The target is a MerR-type helix-turn-helix protein from Gammaproteobacteria, possibly one domain of a longer chain. The binder is a helical minibinder of 82 residues.

Target sequence: MKSITQVSRALSMPVKTIRYYDDIGLLGTISRASNGYRQFTDANIAQLRLIKSARIAGFSIDESKELIALFNDNNRASKEVKALTSEKISALKEKINELNNIVKNLEFLHDACAGDEQSQCSILDGLSKKT

Starting binder: SSEELKDDIQDFAAEIIELGMEIAEEKYGVLNLSEEELEKLEKEVIEAIEEAYKKGYTKEELKKIIKEMEEELEELRKEHDQ

This is the structural model for those sequences.
Amino acid sequence: MKSITQVSRALSMPVKTIRYYDDIGLLGTISRASNGYRQFTDANIAQLRLIKSARIAGFSIDESKELIALFNDNNRASKEVKALTSEKISALKEKINELNNIVKNLEFLHDACAGDEQSQCSILDGLSKKT
Amino acid sequence: SSEELKDDIQDFAAEIIELGMEIAEEKYGVLNLSEEELEKLEKEVIEAIEEAYKKGYTKEELKKIIKEMEEELEELRKEHDQ
Repeated sequence: MKSITQVSRALSMPVKTIRYYDDIGLLGTISRASNGYRQFTDANIAQLRLIKSARIAGFSIDESKELIALFNDNNRASKEVKALTSEKISALKEKINELNNIVKNLEFLHDACAGDEQSQCSILDGLSKKT
Repeated sequence: SSEELKDDIQDFAAEIIELGMEIAEEKYGVLNLSEEELEKLEKEVIEAIEEAYKKGYTKEELKKIIKEMEEELEELRKEHDQ
């Protein structure tokens, strides 16, 4: 059981972000200590960790809700989780390919540039003419 | 409700502590608090907020403290970006 301050520190998650996730219903019921202050269970912390990982991987809030619901569901979730993650993996691979193409274009232009002796360098021409 | 007040106090304390550590990090570098030190600090800040409410401070007056801390942090980050 941890306070919101302890959870924020442990997960490197801003307090306002934790409150937002609680407010929109991503977490279950939050427990209370005898003094009436909220405490986060291990289950709450695991759900927040899953949300953080999903957001870093590029899942939207709505997609993160689906992941949490599927993760908490029993055996039926495996096909649906696989489908959702497959879609996200494909989207991330496309972004990686785009970045790789940019790197390859820069490497090609860099290798084609004669260095500091010429008044014109193909790097600038290649970058400005690719639209 | 009593639960709503407790939630507000806990949220204020957590936000003050978060901003306070960010401000200190900008001024002095990384500050590493043990989990025990963090619990003690949180207890002290909660008690200070409870006392402020007993003395008649309003929620809006306490939110002003958060706003001032946010402004200080913003100014510190501008100086480091230059």

The target site is rich in positive charge. Its helices supply Ile4, Thr5, Gln6, Ser8, Arg9, Val15, Lys16 and Arg19, and its loops supply Lys2, Ser3, Arg32, Asn35, Gly36, Tyr37 and Arg38.

All structures and binding changes here are a computational model's predictions, not observations. Edits are always to the binder, and each variant is built on and compared with the template, the best design so far.

## Variant 1

Gln10→Glu/Asp11→Gly/Leu33→Phe/Glu35→Arg is predicted to be strongly deleterious. In the template's first helix, Gln10 hydrogen-bonds to target Arg38 and Asp11 forms salt bridges with target Arg19 and Arg38, while Glu35 in the second helix pairs with target Lys2. Loop residue Leu33 has no steady contact. The variant cannot be placed reliably, perhaps because glycine removes an acid and destabilizes the helix.

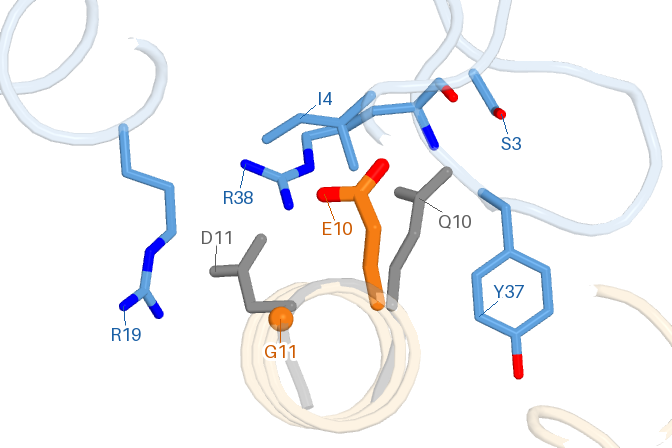
Gln10→Glu/Asp11→Gly overlaid on the template pose near target Arg19, Tyr37 and Arg38, with old side chains gray, new ones orange and target residues blue. In every panel, a dashed line is a polar contact in that particular model; the text follows the consensus of the predictions, so the two can differ.

## Variant 2

Ile9→Leu/Asp11→Glu is expected to reduce affinity sharply. Both edits are conservative, yet the binding mode becomes uncertain. Side-chain shape may matter where Ile9 rests against target Tyr37, or length where Asp11 meets the target's arginines.

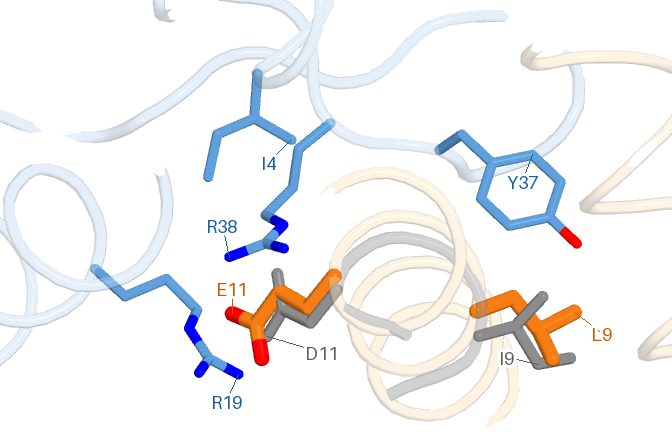
Ile9→Leu/Asp11→Glu on the template pose, beside target Arg19, Tyr37 and Arg38.

## Variant 3

With Asp7→Asn/Ile9→Val/Glu15→Arg/Glu39→Gly, the modelled interaction gets much weaker. No dependable pose emerges. Asp7 pairs with target Arg32 and Arg38, and Glu15 with target Lys16 and Arg19, so neutralizing one and reversing the other plausibly spoils the charge match. Glu39 only grazes target Gln6.

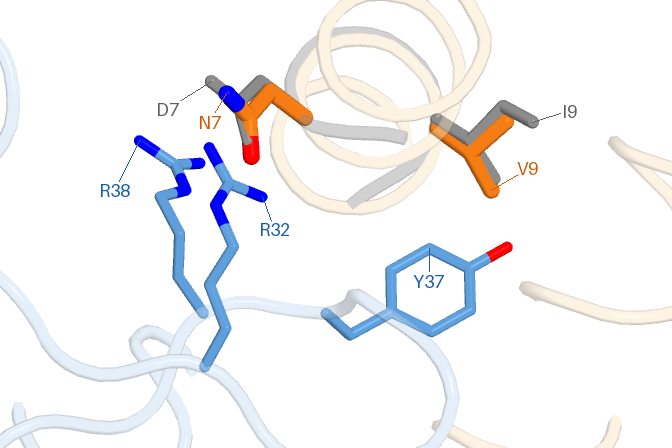
Asp7→Asn/Ile9→Val on the template pose, near target Arg32, Tyr37 and Arg38.

## Variant 4

For Gln10→Arg/Glu15→Leu/Glu18→Tyr/Glu35→Ser, the prediction is strongly deleterious. The docking is unresolved. The edits strip acids facing a basic surface and put a positive charge where Gln10 nestles among target Ile4, Tyr37 and Arg38; either could contribute.

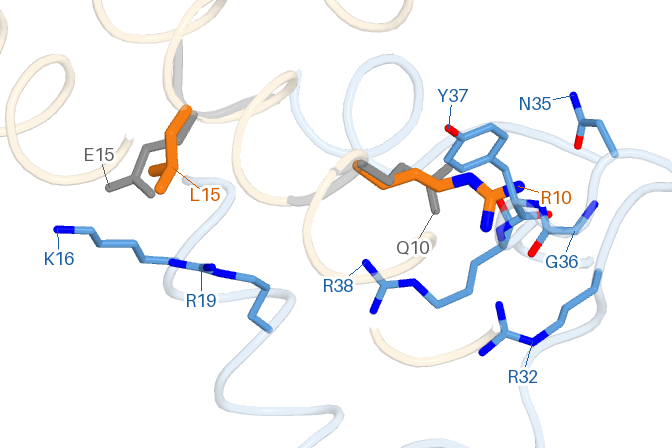
Gln10→Arg/Glu15→Leu on the template pose, with target Lys16, Arg19, Tyr37 and Arg38.

## Variant 5

Met21→Arg/Leu31→Phe greatly weakens the modelled interaction. Met21 lies against target Arg9, which loop residue Leu31 just brushes. Repulsion between arginines or crowding by the ring might explain why no clear pose is found.

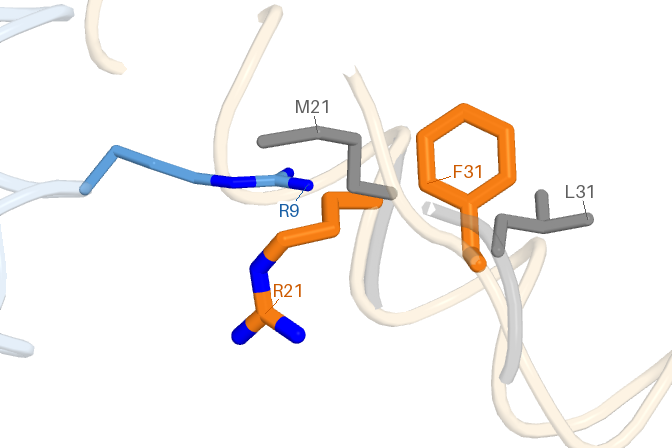
Met21→Arg/Leu31→Phe on the template pose, next to target Arg9.

## Variant 6

A large drop in affinity is expected from Glu3→Arg/Gln10→Arg. Glu3's salt bridge partner is target Arg32, and Gln10 bonds to target Arg38. Each new arginine would thus face a like charge, a likely reason the placement becomes unreliable.

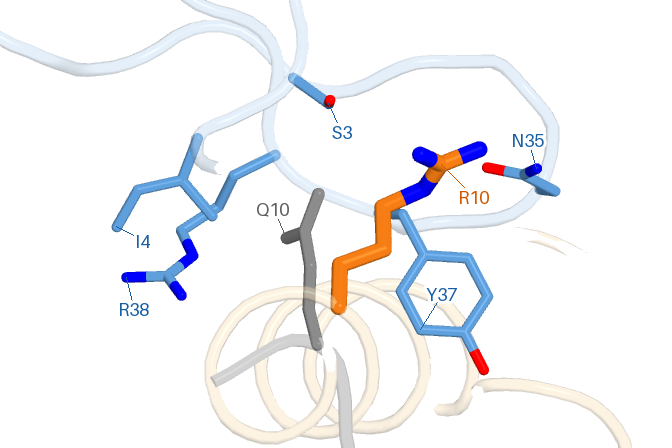
Gln10→Arg on the template pose, among target Ile4, Tyr37 and Arg38.

## Variant 7

Lys6→Glu/Glu15→Arg/Glu35→Asn/Leu38→Tyr is predicted to be highly deleterious. In the template, Lys6 hydrogen-bonds to the backbone of target Asn35, and Leu38 fits against target Thr5, Gln6 and Arg9. Glutamate cannot donate that bond, tyrosine may be too bulky, and the acids at 15 and 35 are gone. The model settles on no trustworthy arrangement.

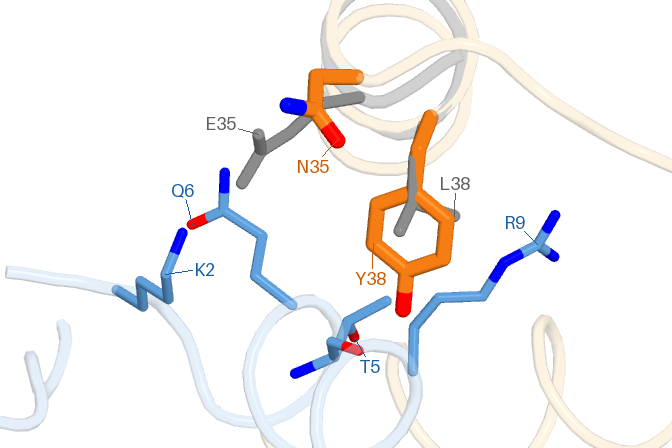
Glu35→Asn/Leu38→Tyr on the template pose, by target Lys2, Thr5, Gln6 and Arg9.

## Variant 8

Under Lys6→Phe/Ile9→Met/Met21→Trp/Glu35→Ser, the modelled interaction gets far weaker. The pose is again undetermined. Larger hydrophobic groups may fit poorly around target Tyr37 and Arg9, and they come without Lys6's hydrogen bond or Glu35's charge.

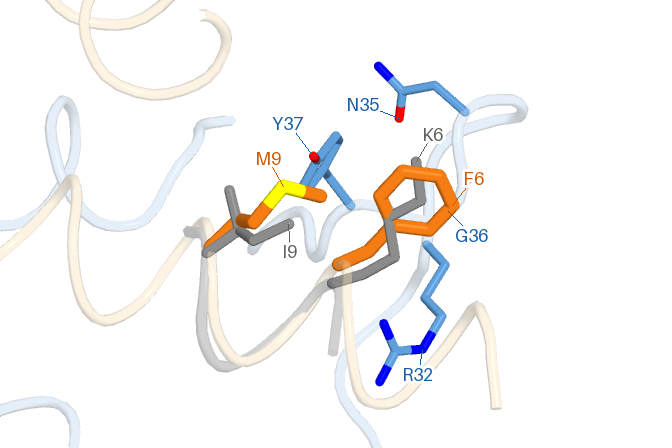
Lys6→Phe/Ile9→Met on the template pose, near target Asn35, Gly36 and Tyr37.

## Variant 9

Glu3→Leu/Glu18→Leu is expected to enhance affinity greatly. Leu3 gives up the salt bridge but still leans on target Arg32. Glu18 touched target Val15 and hydrogen-bonded to its backbone, whereas Leu18 sits against target Thr5. Binder Asp8 gains a salt bridge with target Arg19, and binder Asp11 and Glu15 now touch target Val15, though Glu15 loses its bridge to target Lys16.

Leucine may suit the partly nonpolar patch around target Thr5 better than an acid that must shed water, but the two edits are not separated. This variant becomes the template.

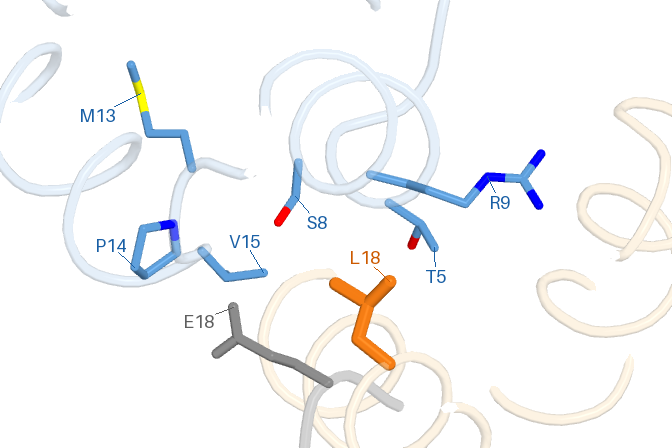
Glu18→Leu amid target Thr5, Ser8, Arg9 and Val15.

## Variant 10

The predicted effect of Leu18→Ser/Ser34→Gln is strongly deleterious. Ser18 no longer reaches target Thr5, and Gln34 loses a faint contact with target Arg9. Binder Glu35 also loses the salt bridge it makes with that arginine in the new template. Binder Glu15 regains target Lys16, apparently too little to replace leucine's packing.

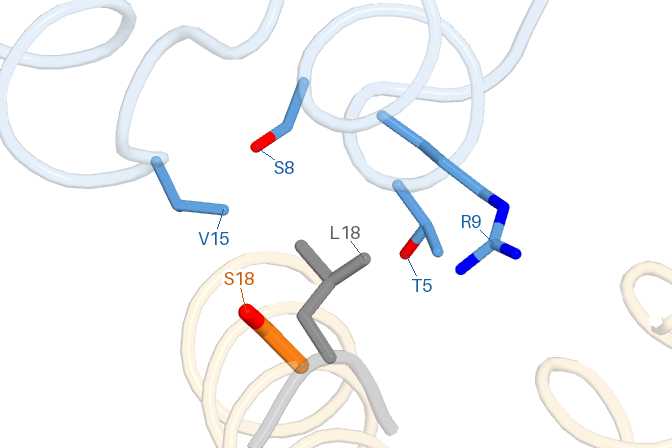
Leu18→Ser facing target Thr5, Ser8, Arg9 and Val15.

## Variant 11

Phe12→Gln/Val30→Glu/Leu33→Ile/Ala52→Met is predicted to be beneficial. Positions 12, 30 and 52 make no steady target contact before or after, and Ile33 keeps the backbone hydrogen bond that Leu33 now makes to target Arg9. Binder Glu35 and Leu38 actually lose contact with that arginine, so the contacts do not explain the gain. All four edits enter the template.

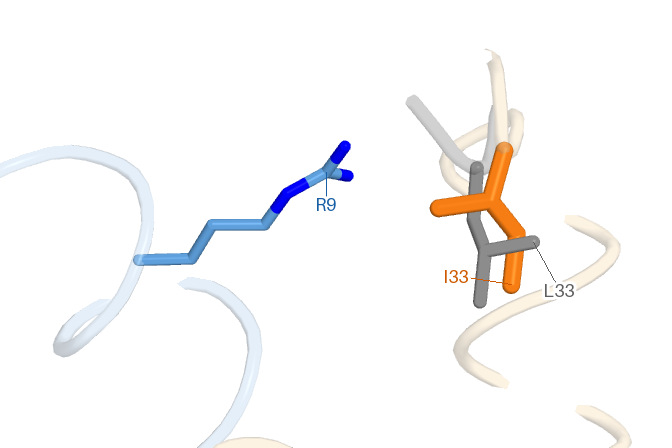
Leu33→Ile beside target Arg9.

## Variant 12

Asp7→Asn/Ile9→Leu/Glu15→Pro/Glu39→Asp should, by prediction, reduce affinity severely. No credible pose remains. Asparagine cannot keep Asp7's salt bridges to target Arg32 and Arg38, and proline probably distorts the first helix where it meets target Val15 and Lys16.

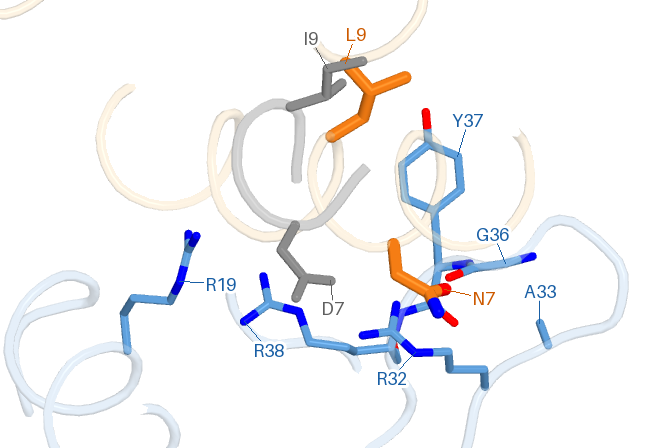
Asp7→Asn/Ile9→Leu on the template pose, with target Arg32, Tyr37 and Arg38.

## Variant 13

The modelled interaction gets much weaker with Leu3→Met/Leu18→His. Met3 preserves the contact with target Arg32, but His18 has no lasting partner. This points to the lost packing against target Thr5, although the edit is not isolated.

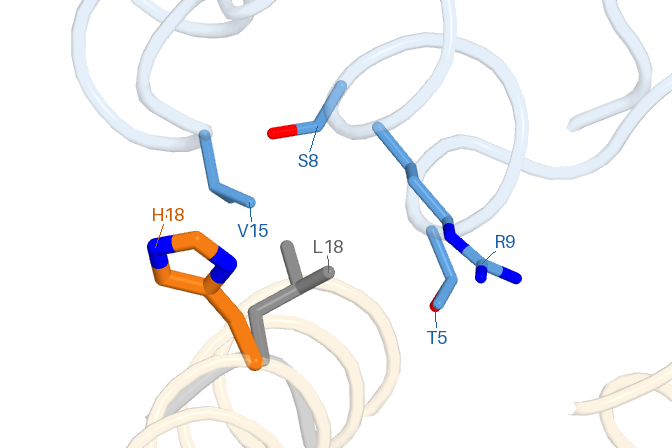
Leu18→His opposite target Thr5, Ser8, Arg9 and Val15.

## Variant 14

Leu3→Pro/Glu35→Ile/Glu42→Asp/Glu50→Asp is predicted to be deleterious. Pro3 hardly reaches target Arg32, and Ile35 cannot keep Glu35's hydrogen bond to target Gln6. In the second helix, Asp42 still bonds to target Ser3 and Thr5 but no longer nestles against the latter, while Asp50 loses the bond to target Tyr37. The shorter acids seem to lack reach.

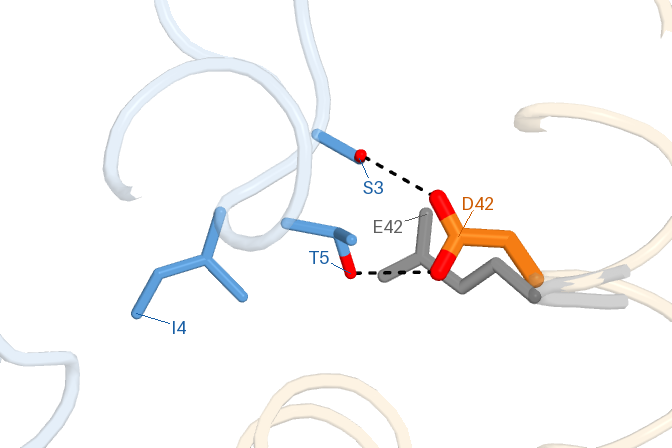
Glu42→Asp near target Ser3, Ile4 and Thr5.

## Variant 15

Leu3→Asp/Glu42→Gln is expected to reduce affinity. Asp3 adds a salt bridge with target Arg32, and Gln42 retains glutamate's contacts with target Ser3 and Thr5, so the contacts leave the loss unexplained. Possibly a neutral amide makes weaker hydrogen bonds here.

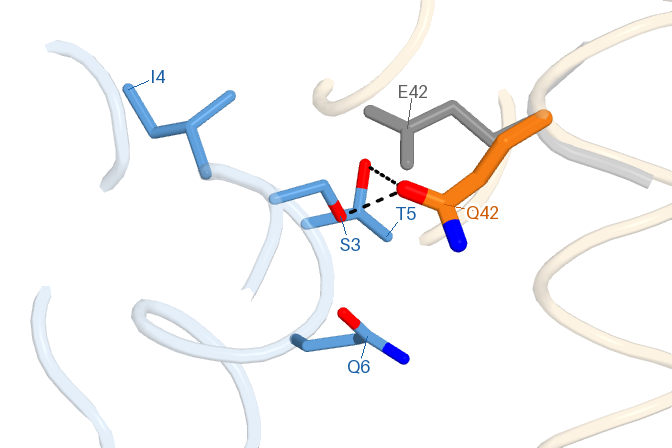
Glu42→Gln by target Ser3, Thr5 and Gln6.

## Variant 16

With Leu18→Tyr/Ile33→Ser, predicted affinity falls steeply. Tyr18 meets target Pro14 instead of Thr5, Ser33 loses the backbone bond to target Arg9, and the binder shifts. Salt bridges form with target Lys2 and Lys16, but binder Lys6, Asp8 and Ile9 lose contacts with target Asn35, Arg19 and Tyr37, respectively. The ring may be too large for leucine's place.

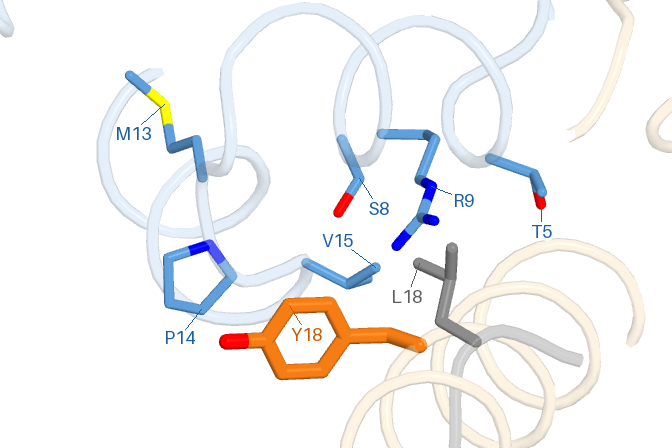
Leu18→Tyr near target Thr5, Pro14 and Val15.

## Variant 17

Lys6→Tyr/Asp11→Lys/Glu35→Asn/Glu42→Ala is predicted to be very deleterious. The complex has no well-defined arrangement. Lys11 would likely repel target Arg19 and Arg38, Ala42 cannot replace the bonds to target Ser3 and Thr5, and the residues bonding to target Asn35 and Gln6 change too.

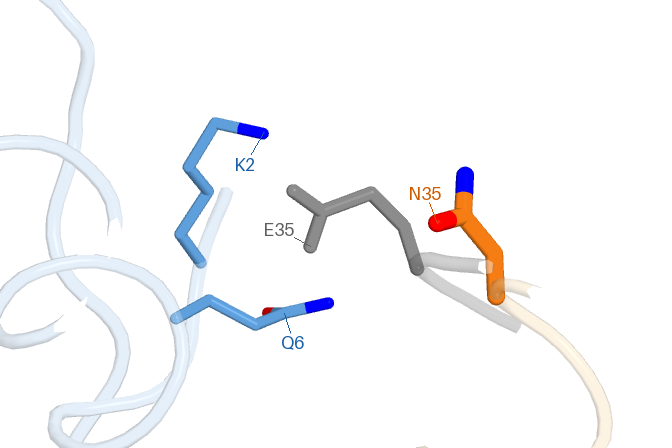
Glu35→Asn on the template pose, near target Lys2 and Gln6.

## The final design

Variant 11 is the best overall, carrying Glu3→Leu/Phe12→Gln/Glu18→Leu/Val30→Glu/Leu33→Ile/Ala52→Met. Its interface is modelled with confidence, and its predicted binding is much stronger than the starting design's.

Final binder: SSLELKDDIQDQAAEIILLGMEIAEEKYGELNISEEELEKLEKEVIEAIEEMYKKGYTKEELKKIIKEMEEELEELRKEHDQ

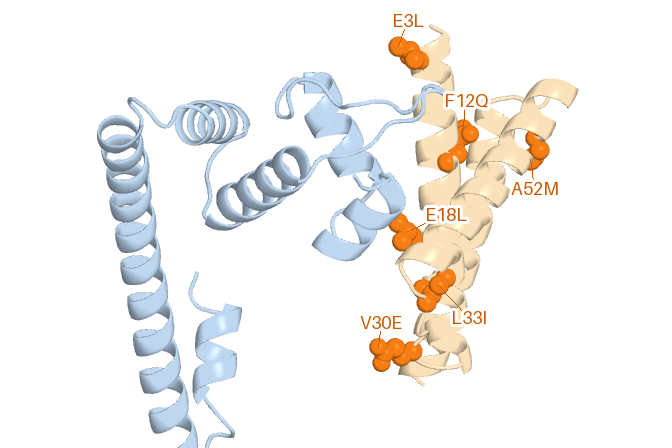
The final complex, with the target pale blue, the binder pale orange and side chains that differ from the start as orange spheres.

## What this target wants

Because the edits came in groups, preferences at single positions are inferences. The predictions favor a first helix with aspartates at 7, 8 and 11 facing target Arg19, Arg32 and Arg38, and a neutral Gln10 hydrogen-bonding to target Arg38. Binder Lys6, Ile9, Ile46 and Glu50 surround target Tyr37.

They also favor medium-sized aliphatic side chains: Leu18 and Leu38 against target Thr5, Leu3 against target Arg32, and Met21 against target Arg9. In the second helix, full-length glutamates at 35, 42 and 50 supply hydrogen bonds.

The predictions argue against adding positive charge opposite the target's arginines, placing proline or glycine in the contacting helices, shortening those glutamates, or replacing Leu18 with a polar or aromatic residue. Extra salt bridges alone do not ensure stronger predicted binding, even on this basic surface.